Scientist: The target is a DUF6881 domain-containing protein from the bacterium Dyella, and the stretch shown may be only one domain of it. The site is an exposed face built from strands, loops and part of a helix, mixing greasy, aromatic and charged side chains. The binder is an antibody Fv, a heavy chain paired with a light chain.
Target sequence: MEYIRVLWKGVGLGYPIEILLEIGPDGYQRRKVERFADGRVALASARFAEGDTRLDETPSPSLAEIDADPEFVAQRMTRMEFERAWNDGFLTRRATS
Starting antibody, heavy chain then light chain: VH: EVQLVESGGGLVQPGGSLRLSCAASGFILYFYAMSWVRQAPGKGLEWVSVIDRGGITDYADSVKGRFTISRHNSKNTLYLQMNSLRAEDTAVYYCARELYGFDVWGQGTTVTVSS VL: DIVMTQSPSFLSASVGDRVTITCRASQGINSKYLAWYQQKPGKAPKLLIYAASSLASGVPSRFSGSGSGTEFTLTISSLQPEDFATYYCQQGRPGGPSTFGQGTKLEIK

The two are predicted to dock like this:
Amino acid sequence: MEYIRVLWKGVGLGYPIEILLEIGPDGYQRRKVERFADGRVALASARFAEGDTRLDETPSPSLAEIDADPEFVAQRMTRMEFERAWNDGFLTRRATS
Amino acid sequence: EVQLVESGGGLVQPGGSLRLSCAASGFILYFYAMSWVRQAPGKGLEWVSVIDRGGITDYADSVKGRFTISRHNSKNTLYLQMNSLRAEDTAVYYCARELYGFDVWGQGTTVTVSS
Amino acid sequence: DIVMTQSPSFLSASVGDRVTITCRASQGINSKYLAWYQQKPGKAPKLLIYAASSLASGVPSRFSGSGSGTEFTLTISSLQPEDFATYYCQQGRPGGPSTFGQGTKLEIK
Repeated sequence: MEYIRVLWKGVGLGYPIEILLEIGPDGYQRRKVERFADGRVALASARFAEGDTRLDETPSPSLAEIDADPEFVAQRMTRMEFERAWNDGFLTRRATS
Repeated sequence: EVQLVESGGGLVQPGGSLRLSCAASGFILYFYAMSWVRQAPGKGLEWVSVIDRGGITDYADSVKGRFTISRHNSKNTLYLQMNSLRAEDTAVYYCARELYGFDVWGQGTTVTVSS
Repeated sequence: DIVMTQSPSFLSASVGDRVTITCRASQGINSKYLAWYQQKPGKAPKLLIYAASSLASGVPSRFSGSGSGTEFTLTISSLQPEDFATYYCQQGRPGGPSTFGQGTKLEIK
């Protein structure tokens, strides 16, 4: 498992400002956390997707490839950091549903 | 130096097939909505197809069931598979990135469907 | 299906003129997803305005956009020789279907 934090430098219309990726050994995304400028958080896994926040059905780009995009800063994160963000997003999602 | 370059256009008979490619450089295609937009000779712009950042696709009614948009993330390339081509598909085909509107365009590739 | 109708389809004007092009949607649209493009013969379109009124990077300040709901305008405050082109409006959210207006050809008088 690989965990990547992606910061989107610009403020996109309808795009997230932060993307967290859990990537399996096969190169496919397993879970995703997206945070938006208004503070909304959206989650995706094999079991569900929220709005435009969905797992990619093709292999994920690498950390180096993402960081080379001028719109992004990409860095490794720990599994524990990812789980914390996932759980915080999941609790927020339940509270607003 | 964000750039899109289309290729694969050409002359084809009605009922034929072509596959267009759009190579992206300077950005990661995967994170953006990407579209194909075409322009028939002397005519306006017509949206053809989109693939969203989650991989969900959509098509103009005029091409549904005949055209397939796809991407290959490790090659940073967008594709348009065009089957059952008709004379009215004759156009310049542009690929475009959508961030704030269609903010990056390729120079286009020409498809001519003629007997 | 949202239909975008531009007015006028052709416009003749002189350098220095103020020009307004109108785009009308068949139903109300979110102005965040309304954009304007310039296209010169043999070239790809170029984004001018996004989110109805925001100027795209590198676009001269003589271009401006306004409107909401069903009616949107592109204004060129003082035409320059390089502004003679065809202009298109477009609506559509990222990842969704898009619709273009039929275009407005701006010609030198």

Colleague: One caution first: the structures and the binding outcomes here all come from a structure prediction model, and no assay has measured any of them. Numbering simply runs along each chain as shown. On the target, W8, I19, I66 and F72 form a greasy patch, Y15 and P16 sit on a neighbouring loop, and charged residues such as E34, D52, R54, D56 and D69 surround them. Each substitution is judged against the parent sequence, meaning the best design so far.

Scientist: Round one is heavy-chain L99N, in the third heavy-chain loop, CDR-H3. L99 rests against target W8 and Y15. Can I order it without worrying about losing binding?

Colleague: No, binding likely drops, so L99 stays. The model gives no trustworthy placement for N99, so its contacts can't be read. A likely reason is that polar asparagine suits the two aromatic rings less well than greasy leucine.

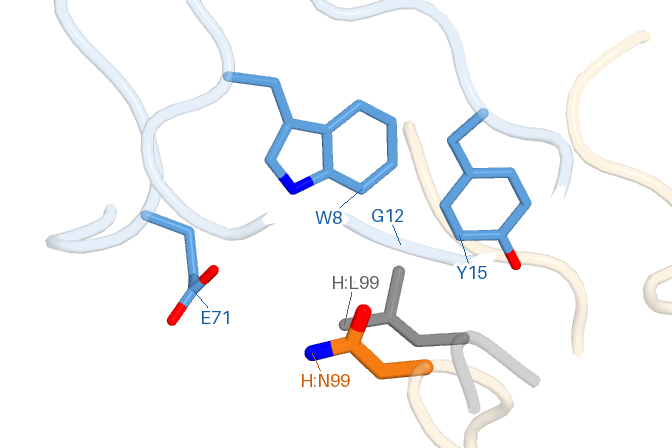
Heavy-chain L99N, with the old side chain in gray, the new one in orange and target residues W8, G12, Y15 and E71 in blue. Dashes in these pictures mark polar contacts in a single prediction; the text goes by what most predictions agree on, which may be fewer bonds.

Scientist: Next is heavy-chain R53L in CDR-H2, the second heavy-chain loop. R53 lies against target Y15 and P16 and forms a salt bridge with E34. True or false: R53L makes the antibody a weaker binder of the target?

Colleague: True, it is predicted to become much weaker, and the parent sequence is unchanged. The variant's pose is too uncertain to read. Leucine has no charge to pair with E34, which probably matters here.

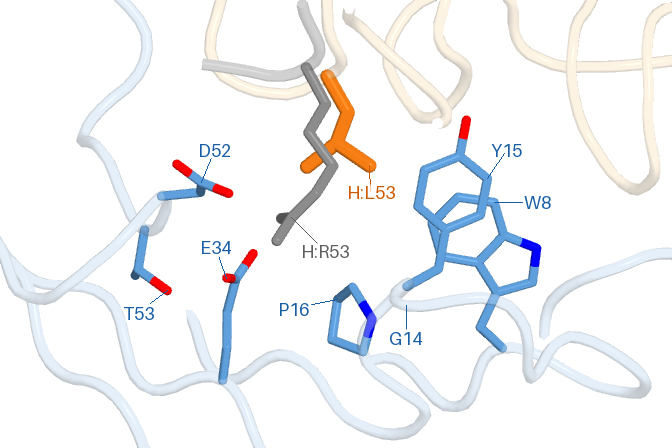
Heavy-chain R53L beside target residues W8, G14, Y15, P16, E34, D52 and T53.

Scientist: This round pairs two CDR-H2 substitutions, heavy-chain R53H and G54D. R53 has the contacts just described, while G54 only grazes target R54, L55 and D56. Is the pair expected to increase affinity for the target?

Colleague: No; a decrease is expected, and neither change is kept. Again the new contacts can't be read with confidence. Histidine is shorter than arginine and usually carries little charge, so it may serve E34 poorly, but the share due to G54D can't be separated.

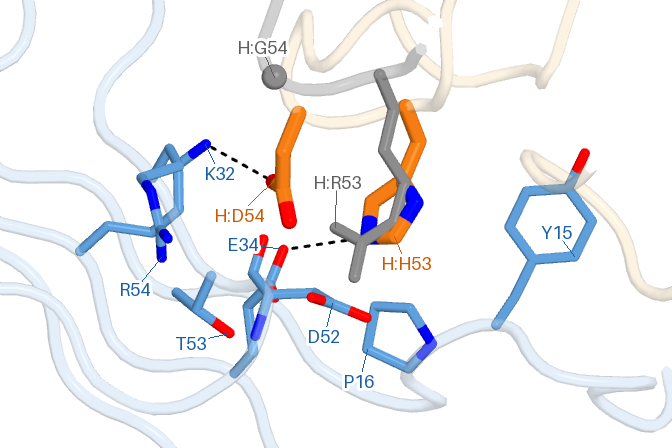
Heavy-chain R53H and G54D beside target residues Y15, P16, K32, E34, D52, T53 and R54.

Scientist: Now heavy-chain I28V with R53N. I28, in CDR-H1, the first heavy-chain loop, touches target P61, E65, I66 and D69, and its backbone hydrogen-bonds to D69. R53 still holds E34, Y15 and P16. Can I order the pair without worrying about losing binding?

Colleague: No, binding likely drops, and by a large margin. The parent sequence stands. There is no dependable pose to compare. Asparagine is neutral, so losing the charge opposite E34 is a plausible cause, though I28V could contribute too.

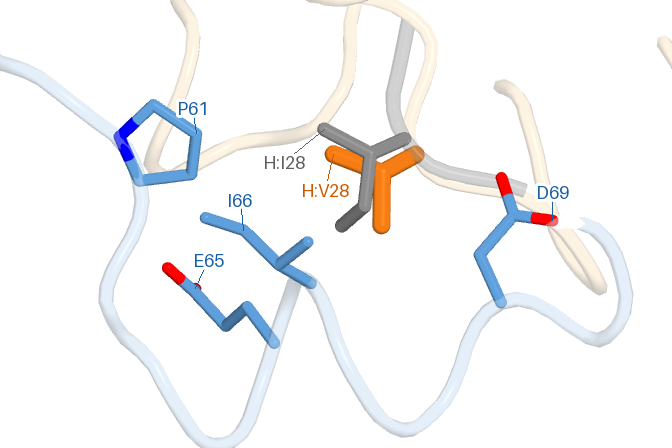
Heavy-chain I28V beside target residues P61, E65, I66 and D69.

Scientist: Another pair at the same positions: heavy-chain I28L and R53K, replacing the same contacts. Lysine at least keeps the positive charge. True or false: this makes the antibody a weaker binder?

Colleague: True, it is predicted to become weaker, so I28 and R53 both remain. The model is unsure where the new side chains go. Perhaps positive charge alone doesn't replace arginine's broader, flatter end, but I28L changes at the same time, so that stays open.

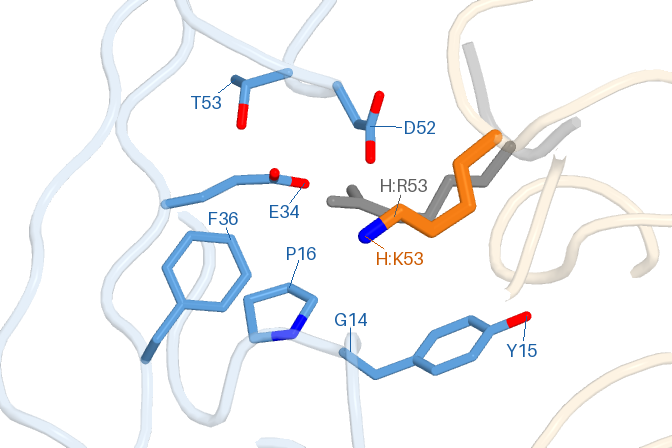
Heavy-chain R53K beside target residues G14, Y15, P16, E34, F36, D52 and T53.

Scientist: This round combines heavy-chain Y30F in CDR-H1 with G54F in CDR-H2. Y30 hydrogen-bonds to target Q29 and K32 and leans on D56 and P61; G54 makes only slight contact with R54, L55 and D56. Is an increase in affinity expected?

Colleague: Yes, an increase is expected, and both substitutions join the parent sequence. F30 now sits against target D56, S60 and P61, and F54 covers D52, T53 and R54. The added aromatic surface at 54, where glycine had no side chain, may help, but the two changes aren't tested apart.

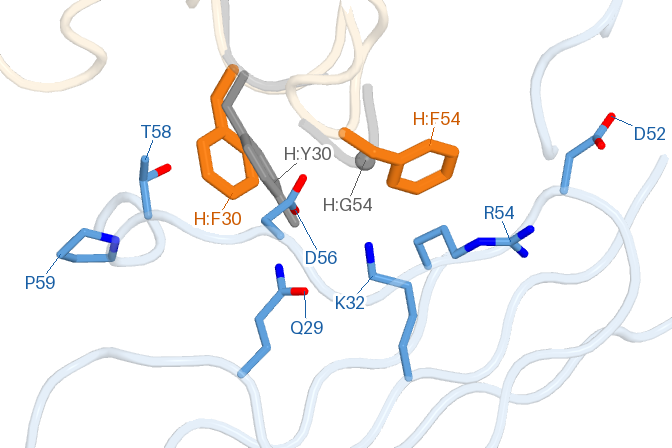
Heavy-chain Y30F and G54F beside target residues Q29, K32, D52, R54, D56, T58 and P59.

Scientist: Next, heavy-chain F31H in CDR-H1. F31 nestles among target W8, I19, I66 and F72. Can I order it without worrying about losing binding?

Colleague: No, binding likely drops sharply, and F31 is retained. The variant's placement isn't reliable enough to list contacts. Histidine is smaller and more polar than phenylalanine, probably a poor match for such a greasy pocket.

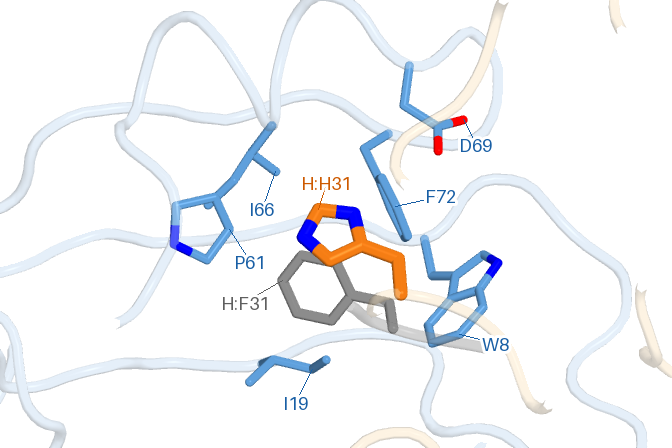
Heavy-chain F31H laid onto the earlier design's pose, beside target residues W8, I19, P61, I66, D69 and F72.

Scientist: Back to position 30, with heavy-chain F30L. In the parent sequence F30 touches target D56, S60 and P61. True or false: F30L makes the antibody a weaker binder?

Colleague: True, it is predicted to become weaker, so F30 stays. L30 keeps only P61. Nearby, I28 and Y32 lose contact with target F72, and F31 loses W8. Leucine lacks the flat aromatic ring, which may be why it covers less of this surface.

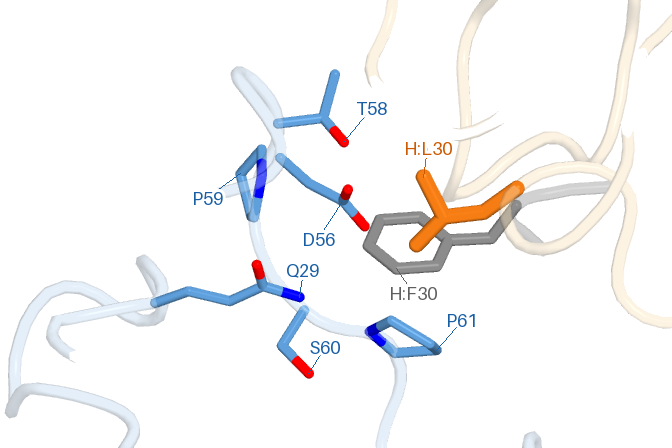
Heavy-chain F30L beside target residues Q29, D56, T58, P59, S60 and P61.

Scientist: Now heavy-chain F27I in CDR-H1 together with R53T in CDR-H2. F27 only brushes target D69. R53 pairs with E34 and lies against Y15 and P16, with the like charge of target K32 nearby. Is the pair expected to increase affinity?

Colleague: No; a large decrease is expected, and neither is carried forward. The model offers no firm pose. Threonine is short and uncharged, so it can't replace the salt bridge to E34; F27I may add to the loss, but nothing isolates it.

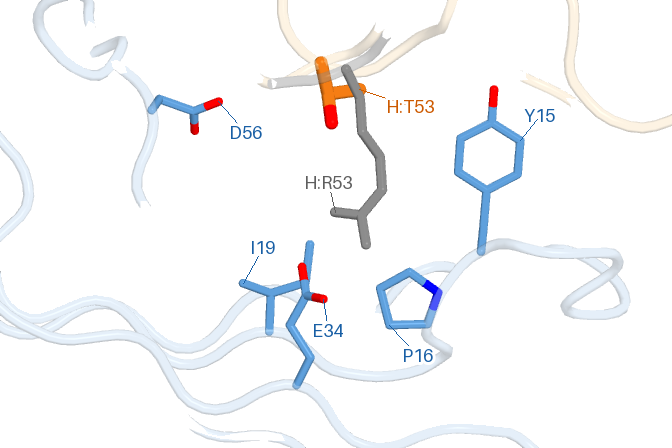
Heavy-chain R53T laid onto the earlier design's pose, beside target residues Y15, P16, I19, E34 and D56.

Scientist: Heavy-chain F54D puts an acid where F54 covers target D52, T53 and R54. Can I order it without worrying about losing binding?

Colleague: No, binding likely drops, and steeply. F54 is kept. The new contacts are too uncertain to describe. Target R54 might seem to welcome an acid, but aspartate gives up the aromatic surface, which is the likelier reason for the loss.

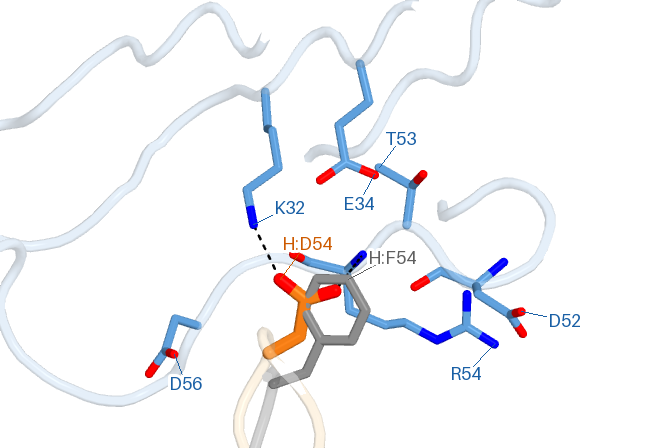
Heavy-chain F54D beside target residues K32, E34, D52, T53, R54 and D56.

Scientist: In CDR-H1, heavy-chain Y32R replaces a tyrosine that touches target W8, D69 and F72 and hydrogen-bonds to D69. True or false: it makes the antibody a weaker binder?

Colleague: False, it is predicted to become a stronger binder, and R32 enters the parent sequence. R32 still rests on W8 and F72 and now forms salt bridges with target D69 and E71. Positive charge facing two acids is the probable benefit. F31 also gains V6 and L21, and heavy-chain R71 gains a hydrogen bond to T58.

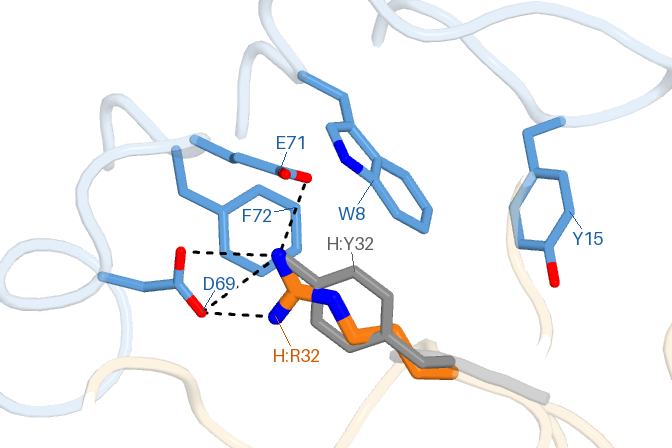
Heavy-chain Y32R beside target residues W8, Y15, D69, E71 and F72.

Scientist: Heavy-chain R53Y swaps the arginine that bridges to target E34 and lies on Y15 and P16 for an aromatic residue. Is an increase in affinity expected?

Colleague: No; a large decrease is expected, so R53 remains. Here the pose is readable: Y53 reaches target W8, P16 and I19 and hydrogen-bonds to E34. Yet F31 loses V6 and L21, and R71 loses T58. A neutral hydrogen bond probably doesn't make up for the lost salt bridge.

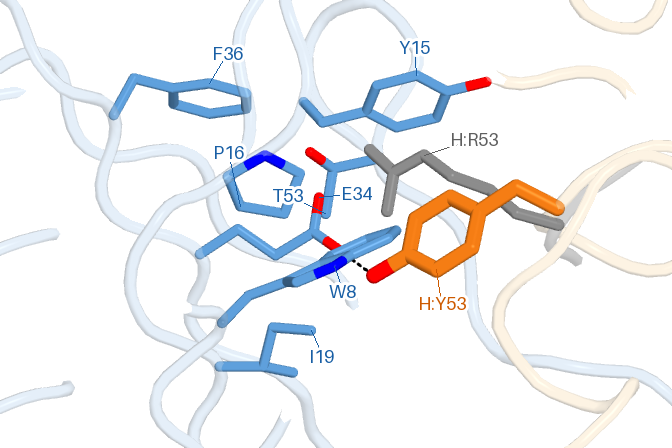
Heavy-chain R53Y beside target residues W8, Y15, P16, I19, E34, F36 and T53.

Scientist: Heavy-chain F54I keeps the position greasy. F54 covers target D52, T53 and R54, and its backbone hydrogen-bonds with the backbone of E57. Can I order it without worrying about losing binding?

Colleague: No, binding likely drops, and F54 stays. I54 touches only R54, and the backbone bond to E57 is gone. R53 gains a hydrogen bond to the backbone of D52 but sits near the like charge of target K32, while F31 loses V6 and R71 loses T58. Isoleucine's smaller, non-aromatic side chain may simply cover too little.

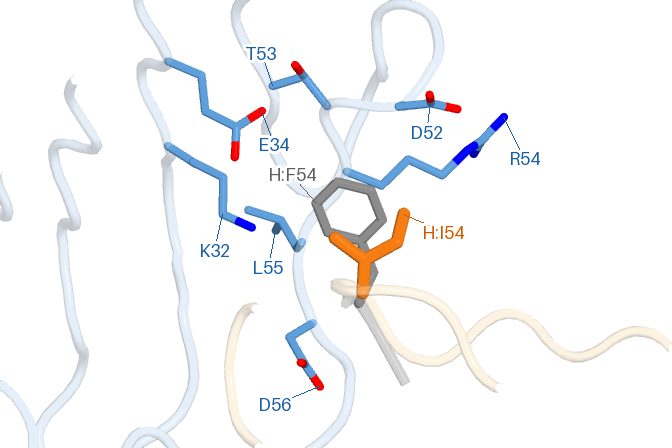
Heavy-chain F54I beside target residues K32, E34, D52, T53, R54, L55 and D56.

Scientist: On the light chain, K32L falls in CDR-L1, its first loop. Light-chain K32 rests against target L13. True or false: the substitution makes the antibody a weaker binder?

Colleague: False, it is predicted to become a stronger binder, and light-chain L32 is carried forward. Oddly, L32 has no lasting contact with the target, so the contacts don't explain the gain.

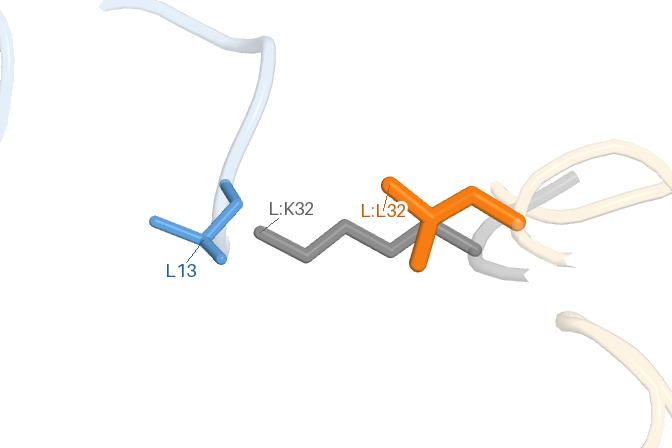
Light-chain K32L beside target residue L13.

Scientist: Heavy-chain Y100N is in CDR-H3. The side chain of Y100 hydrogen-bonds to the backbone of target G12 and lies against Y15. Is it expected to increase affinity?

Colleague: No; a decrease is expected, so Y100 is retained. N100 makes only faint contact with target G12 and L13, although the backbone of heavy-chain E98 gains a hydrogen bond to Y15. Asparagine is smaller and has no ring to set against Y15, a likely cause.

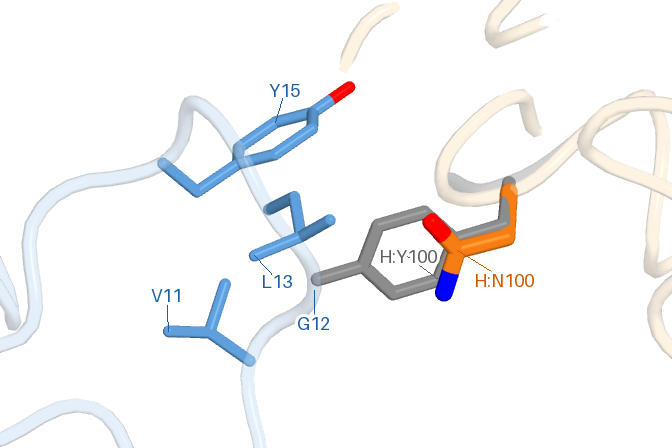
Heavy-chain Y100N beside target residues V11, G12, L13 and Y15.

Scientist: Heavy-chain D58T changes a CDR-H2 residue with no steady target contact. Can I order it without worrying about losing binding?

Colleague: Yes, binding should hold steady, but with no gain predicted, D58 stays in the parent sequence. T58 has no steady contact either, which fits the flat result.

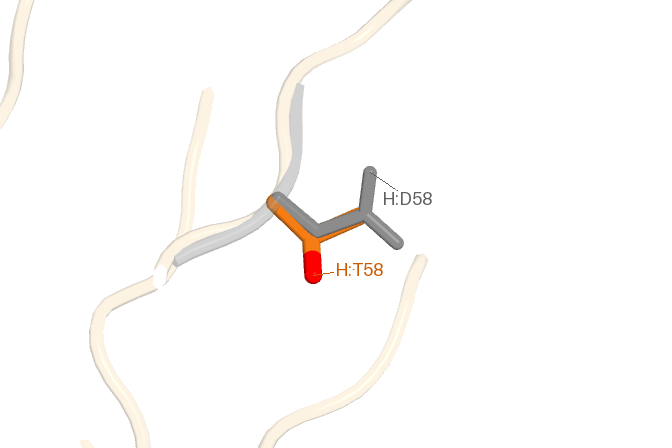
Heavy-chain D58T, with no target residue close enough to be drawn.

Scientist: Light-chain N30D, in CDR-L1, also replaces a residue without steady target contact. True or false: it makes the antibody a weaker binder?

Colleague: False; its binding is predicted to barely shift, and N30 is kept. D30 finds no steady contact. Heavy-chain Y100 picks up a hydrogen bond to the backbone of target L13, with no visible benefit to the prediction.

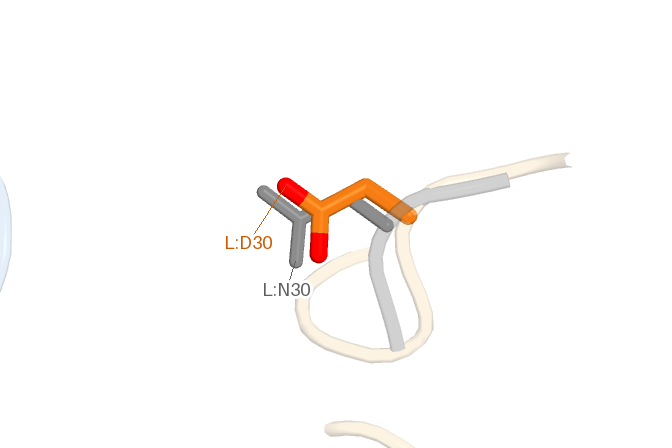
Light-chain N30D, with no target residue close enough to be drawn.

Scientist: So which design comes out best?

Colleague: The parent sequence after light-chain K32L. It carries heavy-chain Y30F, Y32R and G54F plus light-chain K32L, and is predicted to bind far better than the start.
Best design, heavy chain then light chain: VH: EVQLVESGGGLVQPGGSLRLSCAASGFILFFRAMSWVRQAPGKGLEWVSVIDRFGITDYADSVKGRFTISRHNSKNTLYLQMNSLRAEDTAVYYCARELYGFDVWGQGTTVTVSS VL: DIVMTQSPSFLSASVGDRVTITCRASQGINSLYLAWYQQKPGKAPKLLIYAASSLASGVPSRFSGSGSGTEFTLTISSLQPEDFATYYCQQGRPGGPSTFGQGTKLEIK

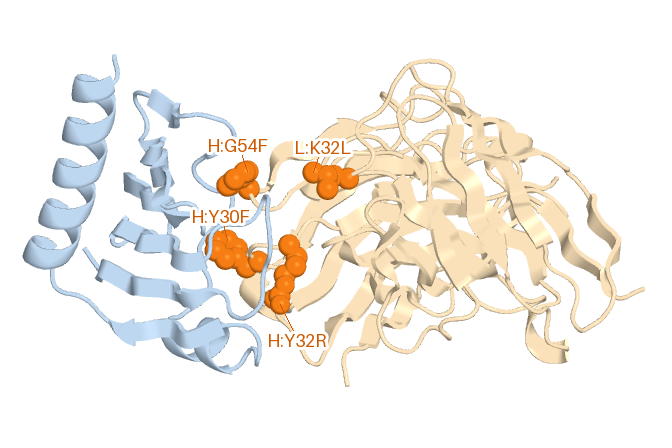
The whole final complex, target in pale blue and binder in pale orange, with the side chains that differ from the start as orange spheres.

Scientist: What does this target want from a binder?

Colleague: The predictions favor a greasy, aromatic centre ringed by well-placed positive charge. At heavy-chain 31, keep phenylalanine for the patch around target W8, I19, I66 and F72; histidine fares far worse. At 99, leucine is favored over asparagine, and at 100, tyrosine over asparagine.

At heavy-chain 53, keep arginine for target E34, Y15 and P16. Leucine and tyrosine each fail alone; histidine, asparagine, lysine and threonine fail only in pairs, so their own cost is less certain. At 32, arginine is favored over tyrosine, facing D69 and E71.

At 54, phenylalanine is favored over isoleucine and, more strongly, aspartate. At 30, phenylalanine beats leucine, but its edge over tyrosine is unproven, because Y30F and G54F arrive together. Position 28 is also unresolved, since it changes only alongside 53.

On the light chain, leucine is favored over lysine at 32 for reasons the contacts don't show. What to avoid is trimming or adding polarity to the greasy contacts, or giving up the charge opposite E34. Changes away from the interface, like the two at heavy-chain 58 and light-chain 30, are predicted to do little.